# Shaping a nanobody against a DUF4307 protein

The target is a DUF4307 domain-containing protein from an unclassified Brachybacterium, and the sequence used may be just one domain of it.

Target sequence: MFVAIVIVVGLFVAREEVRYDVLAYNHLASDRIGVDFVVTMAPGTEATCRIQAMNEGRAQVGFVETTIPAQTERRTAHHVEISTQGEAVSAEVVGCTVG

The site is mostly a surface of strands with an adjoining loop, where hydrophobic residues mix with histidines and charged side chains. The binder is a nanobody.

Starting binder: QVQLQESGGGLVAAGGSLRLSCAASGNIDRIFGVGWYRQAPGKERELVASIISSGFTLYADSVKGRFTISRDNAKNTVYLAMASLKPEDTAVYYCAAQRRTESTVISSDEKDYNYWGQGTQVTVSS

In silico complex, binder last:
């Protein structure tokens, strides 16, 4: 039991390098939505984040992939704009990966 | 065109408090972040704190826990509350604003700030 606990804790510490949280989204136009989000990662890491916009039916109406260049700060704030086909009611970060 | 007007600087004893204000006017819809920079005599200008309209804040390590940046969106004004002031906080404090584009990251590089105030002097006496 003790050895298994140490191994599991070690795997958690080693796994995820990029975290993200959405702060806000704003309708900019009938075909454009802005998203503000925070990225948390080790300084010097470069990442790619994928962001989508959805309509009232939860269908994807817009998508963008953006590169987060290496930063000196562990937490950084970002603004990205997404062109949509039709009106979006929400946006979310689908994921961020190193590279 | 954006104009930034600082106020609130002055002379204060060590351990005291001041609140700086940065009022923004003009075409402010495209502003992503507002930051406070300071430059002490013989030093390079350094970021003190920054804030974006959606509330994210960033502080220099030297001021963390003593300074608080905040924003009143209705007044288009950013404040820097400075507490527990030390003589080494003596500097000219500048308000600066970063323009938003289609993909923008909050920056600590002063070259990424498009608009600057004229500066306000803060002097902390020992």
């Amino acid at each position: 039991m003790f050895v298994a606990i140490v191994i599991v804790v070690g795997l958690f510490v080693a796994r995820e390098e990029v975290r993200y949280d959405v702060l806000a989204y704003n309708h900019l136009a009938s075909d454009r939505i802005g998203v503000d989000f925070v990225v948390t990662m080790a300084p010097g890491t470069e990442a790619t984040c994928r962001i989508q916009a959805m309509n009232e039916g939860r269908a994807q109406v817009g998508f963008v992939e953006t590169t987060i260049p290496a930063q000196t700060e562990r937490r950084t704030a970002h603004h990205v704009e997404i062109s949509t086909q039709g009106e979006a009611v929400s946006a979310e970060v689908v994921g961020c990966t190193v590279g | 065109q954006v104009q930034l007007q600082e106020s609130g600087g002055g002379l204060v004893a060590a351990g005291g408090s001041l609140r700086l204000s940065c009022a923004a006017s003009g075409n402010i819809d495209r502003i992503f972040g507002v930051g406070w920079y300071r430059q002490a005599p013989g030093k390079e200008r350094e970021l003190v704190a920054s804030i974006i309209s959606s509330g994210f804040t960033l502080y220099a390590d030297s001021v963390k826990g003593r300074f608080t940046i905040s924003r009143d969106n209705a007044k288009n004004t950013v404040y820097l509350a400075m507490a527990s002031l030390k003589p080494e906080d003596t500097a000219v404090y500048y308000c600066a604003a970063q323009r938003r584009t289609e993909s923008t990251v909050i920056s600590s590089d002063e070259k990424d700030y498009n608009y600057w105030g004229q500066g306000t002097q803060v002097t902390v006496s020992s």

Numbering is sequential along each chain, not by an antibody scheme. All structures and outcomes here are computed predictions, with no measured affinities behind them.

At the start, the binder's CDR3 runs along a target strand, with E102, T104 and I106 making backbone hydrogen bonds to target E81, H79 and A77. CDR1 touches the same strand through R30 and F32, while CDR2 contributes S54, F56 and L58. Each design below makes substitutions in the best design so far, initially this starting binder.

## 1. F56Y

What happens when F56Y adds a hydroxyl to this CDR2 ring?

The modelled interface deteriorates sharply. F56 lies against target V38, R75, T76 and A77, whereas the tyrosine design cannot be placed with confidence. A polar tip may be costly in this patch, but no reliable contacts are available to show it.

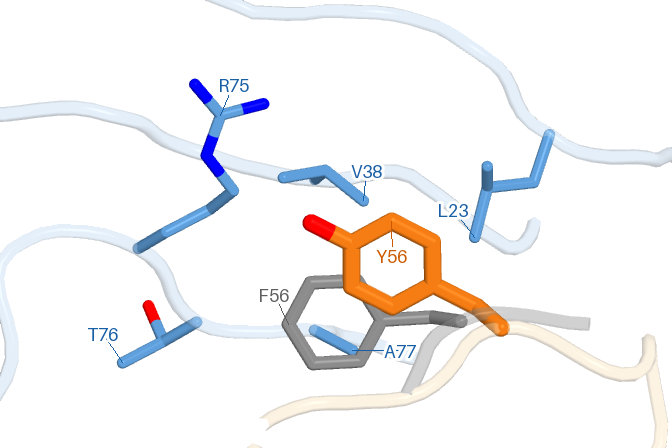
F56Y near target V38 and R75 to A77, with the old side chain gray, the new one orange and target residues blue. Each close-up shows one of several predicted models, with close polar atoms joined by dashes; the text follows the consensus of the predictions, so the two can differ.

## 2. I52F and V105H

How does the binder fare with I52F in CDR2 and V105H in CDR3?

Its modelled interface deteriorates greatly. Beforehand, I52 only grazes target L23 and A77, and V105 rests on target H78. With rings at both positions, no dependable binding arrangement emerges, and either substitution could be responsible.

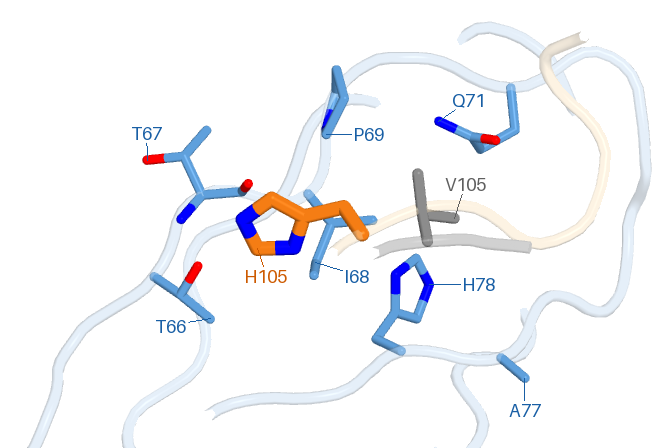
V105H beside target residues including P69, Q71 and H78.

## 3. S53K and V105Y

What follows from pairing S53K in CDR2 with V105Y?

The modelled interface improves, making this the best design so far. Neither serine nor lysine at 53 holds a steady target contact. Y105 keeps valine's packing on target H78 and also reaches P69 and Q71 in the loop. Aromatic rings sit well against proline, so this reach is a plausible explanation, although the substitutions are not tested separately.

Both carry forward. In this model, binder R100 engages target H79 and E81, S103 hydrogen-bonds to target T66, and S54 touches target L23.

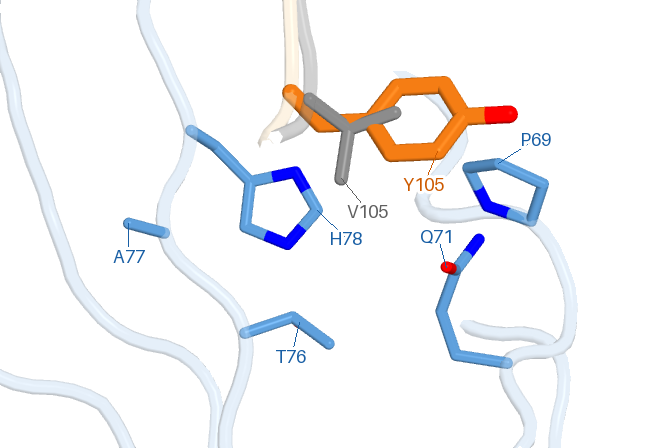
V105Y with target P69, Q71 and T76 to H78.

## 4. R100F and T101L

What do the hydrophobic substitutions R100F and T101L do in CDR3?

They bring a large deterioration in the modelled interface. R100 packs against target H79, hydrogen-bonds to it and forms a salt bridge with target E81. Phenylalanine retains only the packing. Position 101 skims those target residues before and after, so the lost polar contacts at 100 are the likelier cause.

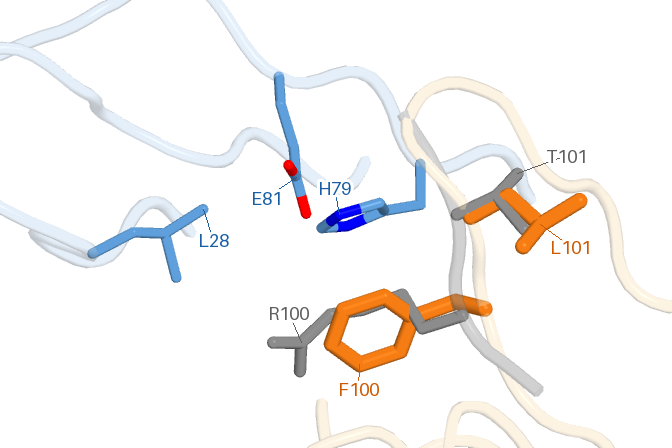
R100F and T101L with target L28, H79 and E81.

## 5. S54Y and E102H

How do S54Y in CDR2 and E102H in CDR3 play out together?

The modelled interface deteriorates severely. S54 touches target L23 and hydrogen-bonds to D36, while E102 adds a salt bridge with target R32 to its backbone bond with E81. The new design has no trustworthy placement. Bulk at 54 and loss of negative charge at 102 are both possible reasons.

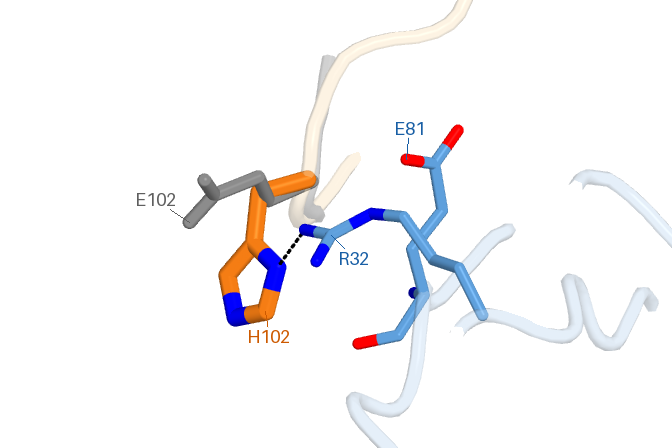
E102H beside target R32 and E81.

## 6. R100N

What is the effect of R100N, which leaves a shorter, neutral polar side chain?

The modelled interface deteriorates. Asparagine still packs against target H79 but loses the hydrogen bond to it and the salt bridge to E81. Elsewhere, binder S54 loses its bond to target D36. This single substitution suggests that polarity cannot replace arginine's reach and charge.

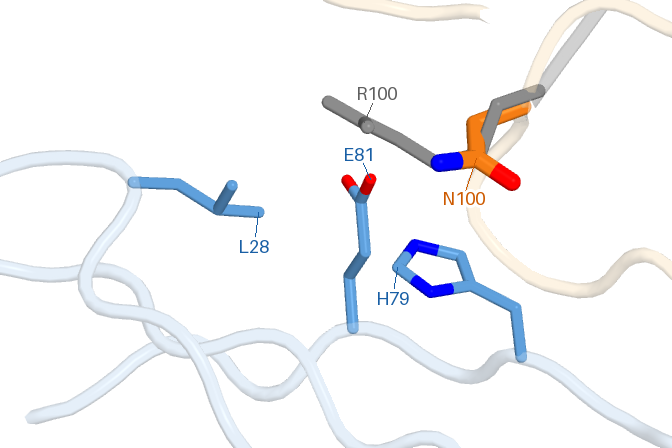
R100N with target L28, H79 and E81.

## 7. T104M

How does the longer, flexible side chain of T104M fare in CDR3?

The modelled interface is essentially unchanged, so threonine stays. The hydrogen bond to target H79 uses the backbone and survives, but methionine adds no contact of its own. Binder E102 gains packing on target R32 while binder F32 loses it on target A77, perhaps an even trade.

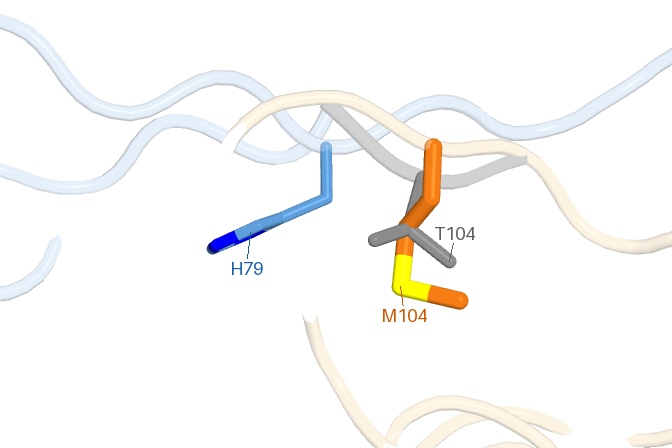
T104M next to target H79.

## 8. F56W and S103L

What comes of enlarging side chains in CDR2 and CDR3 with F56W and S103L?

A steep deterioration of the modelled interface follows. F56 covers the patch around target V38, and S103 hydrogen-bonds to target T66. Tryptophan may crowd that patch, and leucine has no hydroxyl to offer. The design's position on the target is too uncertain to tell which matters.

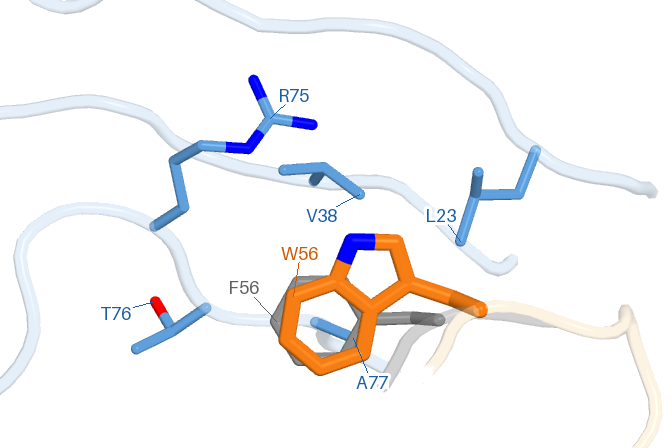
F56W with target L23, V38 and R75 to A77.

## 9. S103D and Y105A

Where do the CDR3 substitutions S103D and Y105A lead?

Here the modelled interface deteriorates heavily, with no convincing pose. Alanine is too short to reproduce tyrosine's packing on target P69, Q71 and H78. Aspartate puts a charge where serine bonds to target T66. Either change could contribute.

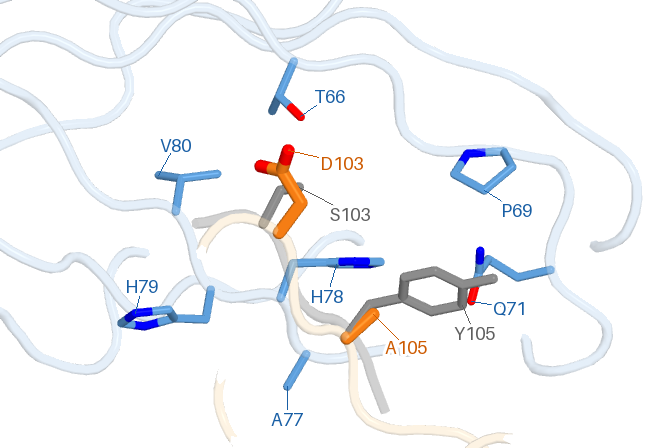
S103D and Y105A among target residues including T66, P69, Q71 and H78.

## 10. I52L

What happens when I52L moves a side-chain branch in CDR2?

The modelled interface deteriorates sharply. Both residues only brush target L23 and A77, so the direct contacts do not explain it. However, binder F56 trades packing on target T76 for L23, S54 loses its bond to target D36, and binder D61 comes near the like-charged target E73. Isoleucine may therefore help position CDR2.

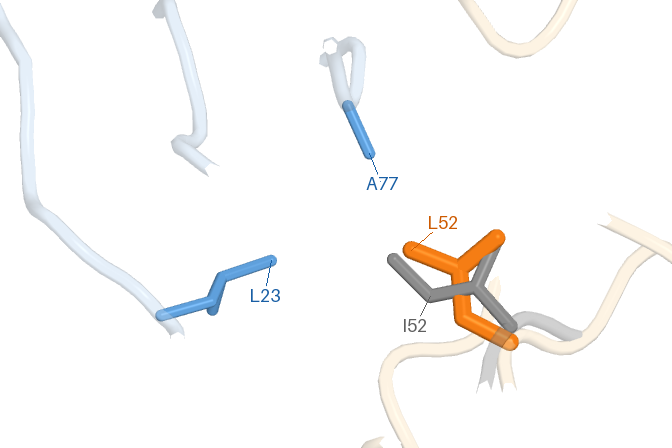
I52L near target L23 and A77.

## 11. F56R and Y105F

How does the binder respond to F56R together with Y105F?

The deterioration in the modelled interface is large, and no reliable pose remains. Arginine brings positive charge to where F56 packs against target R75, which could be repulsive. Phenylalanine keeps the ring that tyrosine lays on target P69, Q71 and H78, but this pairing cannot reveal whether the hydroxyl matters.

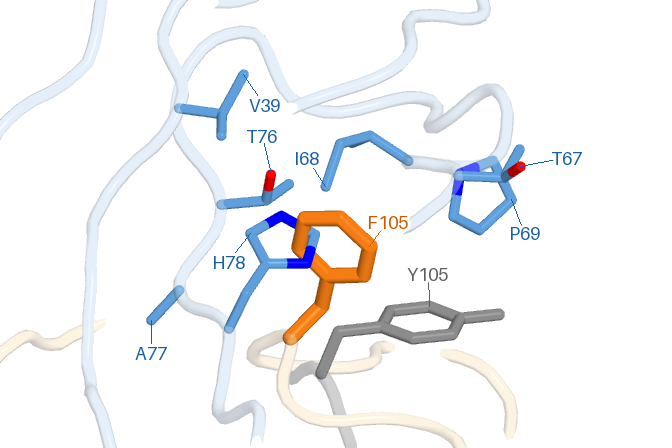
Y105F laid onto the earlier design's pose, with target residues including P69 and H78.

## 12. E102T and I106W

What results from E102T and I106W in CDR3?

The modelled interface deteriorates drastically. The original residues make backbone bonds to target E81 and A77, and E102 also pairs with target R32. Threonine cannot form that salt bridge, and tryptophan's bulk may disturb the strand pairing. With the placement unresolved, both ideas remain conjecture.

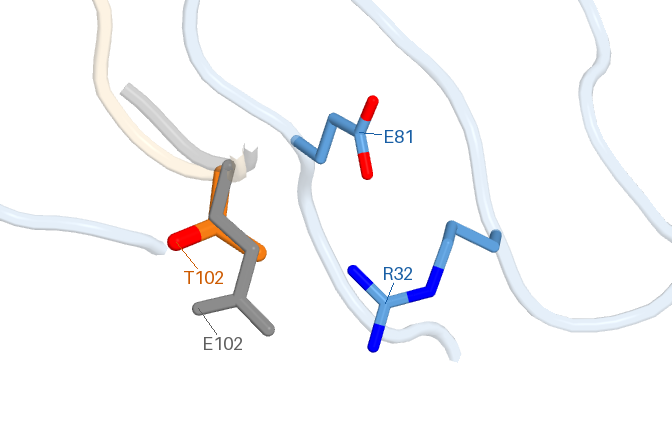
E102T beside target R32 and E81.

## 13. F56L

How does F56L, hydrophobic but not aromatic, compare?

Its modelled interface deteriorates greatly. Phenylalanine spans target V38 and R75 to A77, while the leucine design finds no confident fit. Hydrophobicity alone seems insufficient, and the size and flat shape of the ring probably matter.

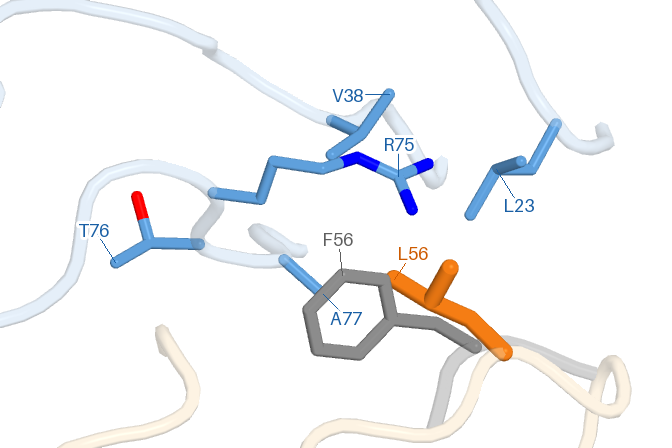
F56L with target L23, V38 and R75 to A77.

## 14. F56Y and Y105Q

What happens when F56Y is accompanied by Y105Q?

The modelled interface deteriorates by a wide margin. Y56 retains phenylalanine's packing and even adds a hydrogen bond to the backbone of target R75, so tyrosine can be accommodated. Q105 touches target P69 and H78 but loses Q71. That loss may contribute, yet F56Y also fares poorly alone, for reasons these contacts do not explain.

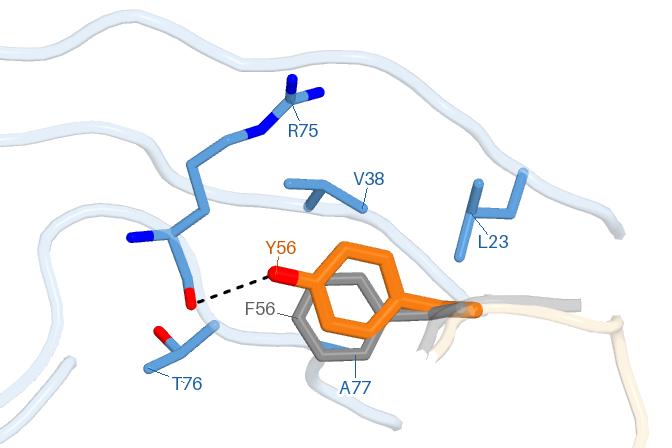
F56Y alongside target L23, V38 and R75 to A77.

## 15. S54A and I106L

What do S54A in CDR2 and I106L in CDR3 produce?

The modelled interface improves, and both substitutions enter the best design so far. A54 still packs on target L23 but gives up serine's hydrogen bond to D36. L106 keeps the backbone bond to target A77. The contacts do not explain the gain or assign it to either substitution, but the D36 bond appears dispensable.

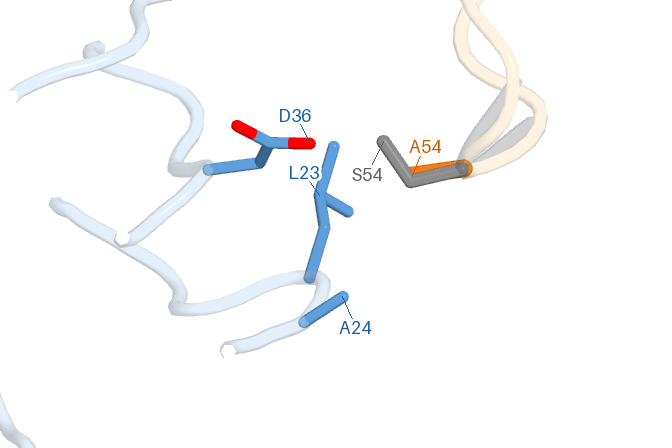
S54A near target L23, A24 and D36.

## 16. T101V

What difference does T101V make by exchanging a hydroxyl for a methyl group?

The modelled interface stays about the same, and threonine is retained. Both residues make only glancing contact with target H79 and E81, which suggests the hydroxyl matters little. Binder R100 loses its hydrogen bond to H79 without evident cost.

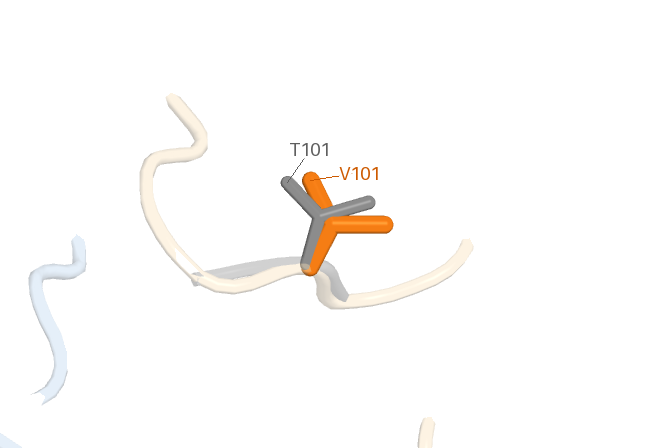
T101V, with no target residue close enough to be drawn.

## 17. T104I

How does the branched hydrophobic side chain of T104I fare?

It improves the modelled interface and joins the best design so far. Isoleucine keeps the backbone bond to target H79 and adds packing against that residue. Like threonine, it branches at the beta carbon, which suits a strand, and it offers more nonpolar surface. This apparently outweighs the loss of binder F32's packing on target A77 and R100's hydrogen bond to H79.

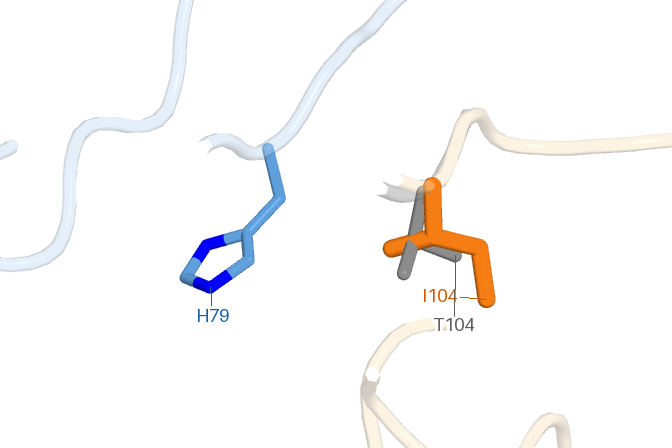
T104I next to target H79.

## 18. I104H and Y105V

What follows when I104H is combined with Y105V, a return to the starting valine?

The modelled interface deteriorates sharply. H104 keeps the backbone bond to target H79 but loses the packing, and V105 touches only target H78, leaving P69 and Q71. Binder F32 regains target A77, and R100 its hydrogen bond to H79. The packing lost at 104 and 105 seems to matter more, though the shares cannot be separated.

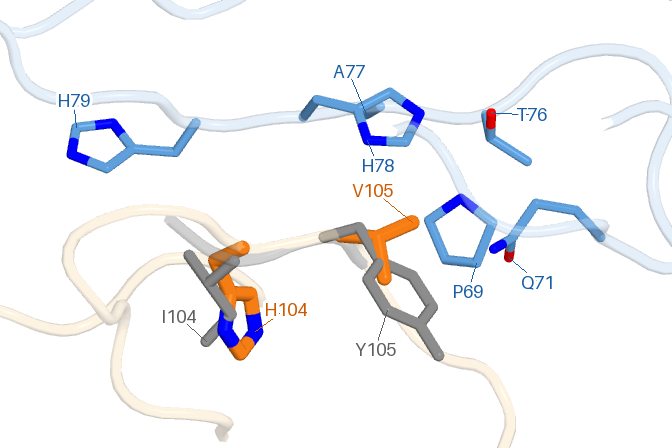
I104H and Y105V with target P69, Q71 and T76 to H79.

## 19. R100I and I104F

How do R100I and I104F work together in CDR3?

They make the modelled interface deteriorate greatly. I100 packs on target H79 but cannot form the salt bridge to E81. F104, despite its size, keeps only the backbone bond to H79. Binder R30 picks up a salt bridge with E81, which apparently does not compensate.

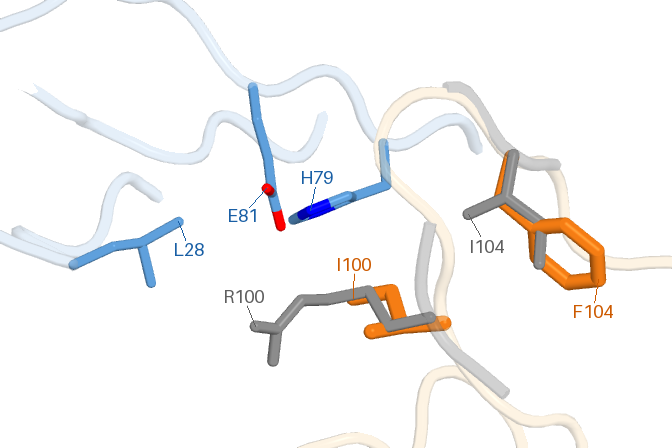
R100I and I104F with target L28, H79 and E81.

## What this target wants from a binder

The best overall is design 17, carrying S53K, S54A, T104I, V105Y and I106L. Its modelled interface is confidently predicted and greatly improved over the start.

Final binder: QVQLQESGGGLVAAGGSLRLSCAASGNIDRIFGVGWYRQAPGKERELVASIIKAGFTLYADSVKGRFTISRDNAKNTVYLAMASLKPEDTAVYYCAAQRRTESIYLSSDEKDYNYWGQGTQVTVSS

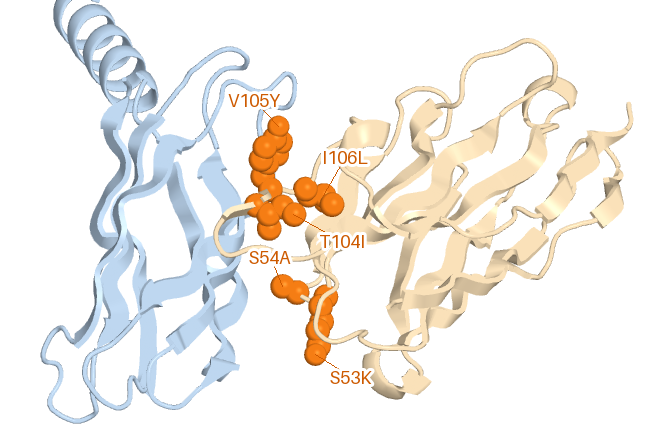
The final complex, with the target pale blue, the binder pale orange and side chains that differ from the start as orange spheres.

The predictions favor a CDR3 paired with the target strand through backbone bonds from binder positions 102, 104 and 106. Along it, they favor arginine at 100 for target E81, glutamate at 102 for target R32, and a branched hydrophobic isoleucine at 104 against target H79. Tyrosine at 105 reaches target P69, Q71 and H78, while serine at 103 bonds to target T66. Support for the choices at 102, 103 and 105, and for leucine at 106, comes only from paired substitutions.

In CDR2, the models prefer phenylalanine at 56 over target V38 and R75 to A77, isoleucine at 52, and a small residue at 54 beside target L23. Binder F32 and L58 complete the interface against target H78 and H79, and E73, respectively.

The predictions argue against replacing F56 or I52 even with close relatives, removing the charges at 100 and 102, or shrinking Y105. Rings at 54, 104 and 106 also appear only in poorly performing pairs. Extra size alone is not rewarded: the favored side chains add packing while preserving the strand pairing and the salt bridges from CDR3.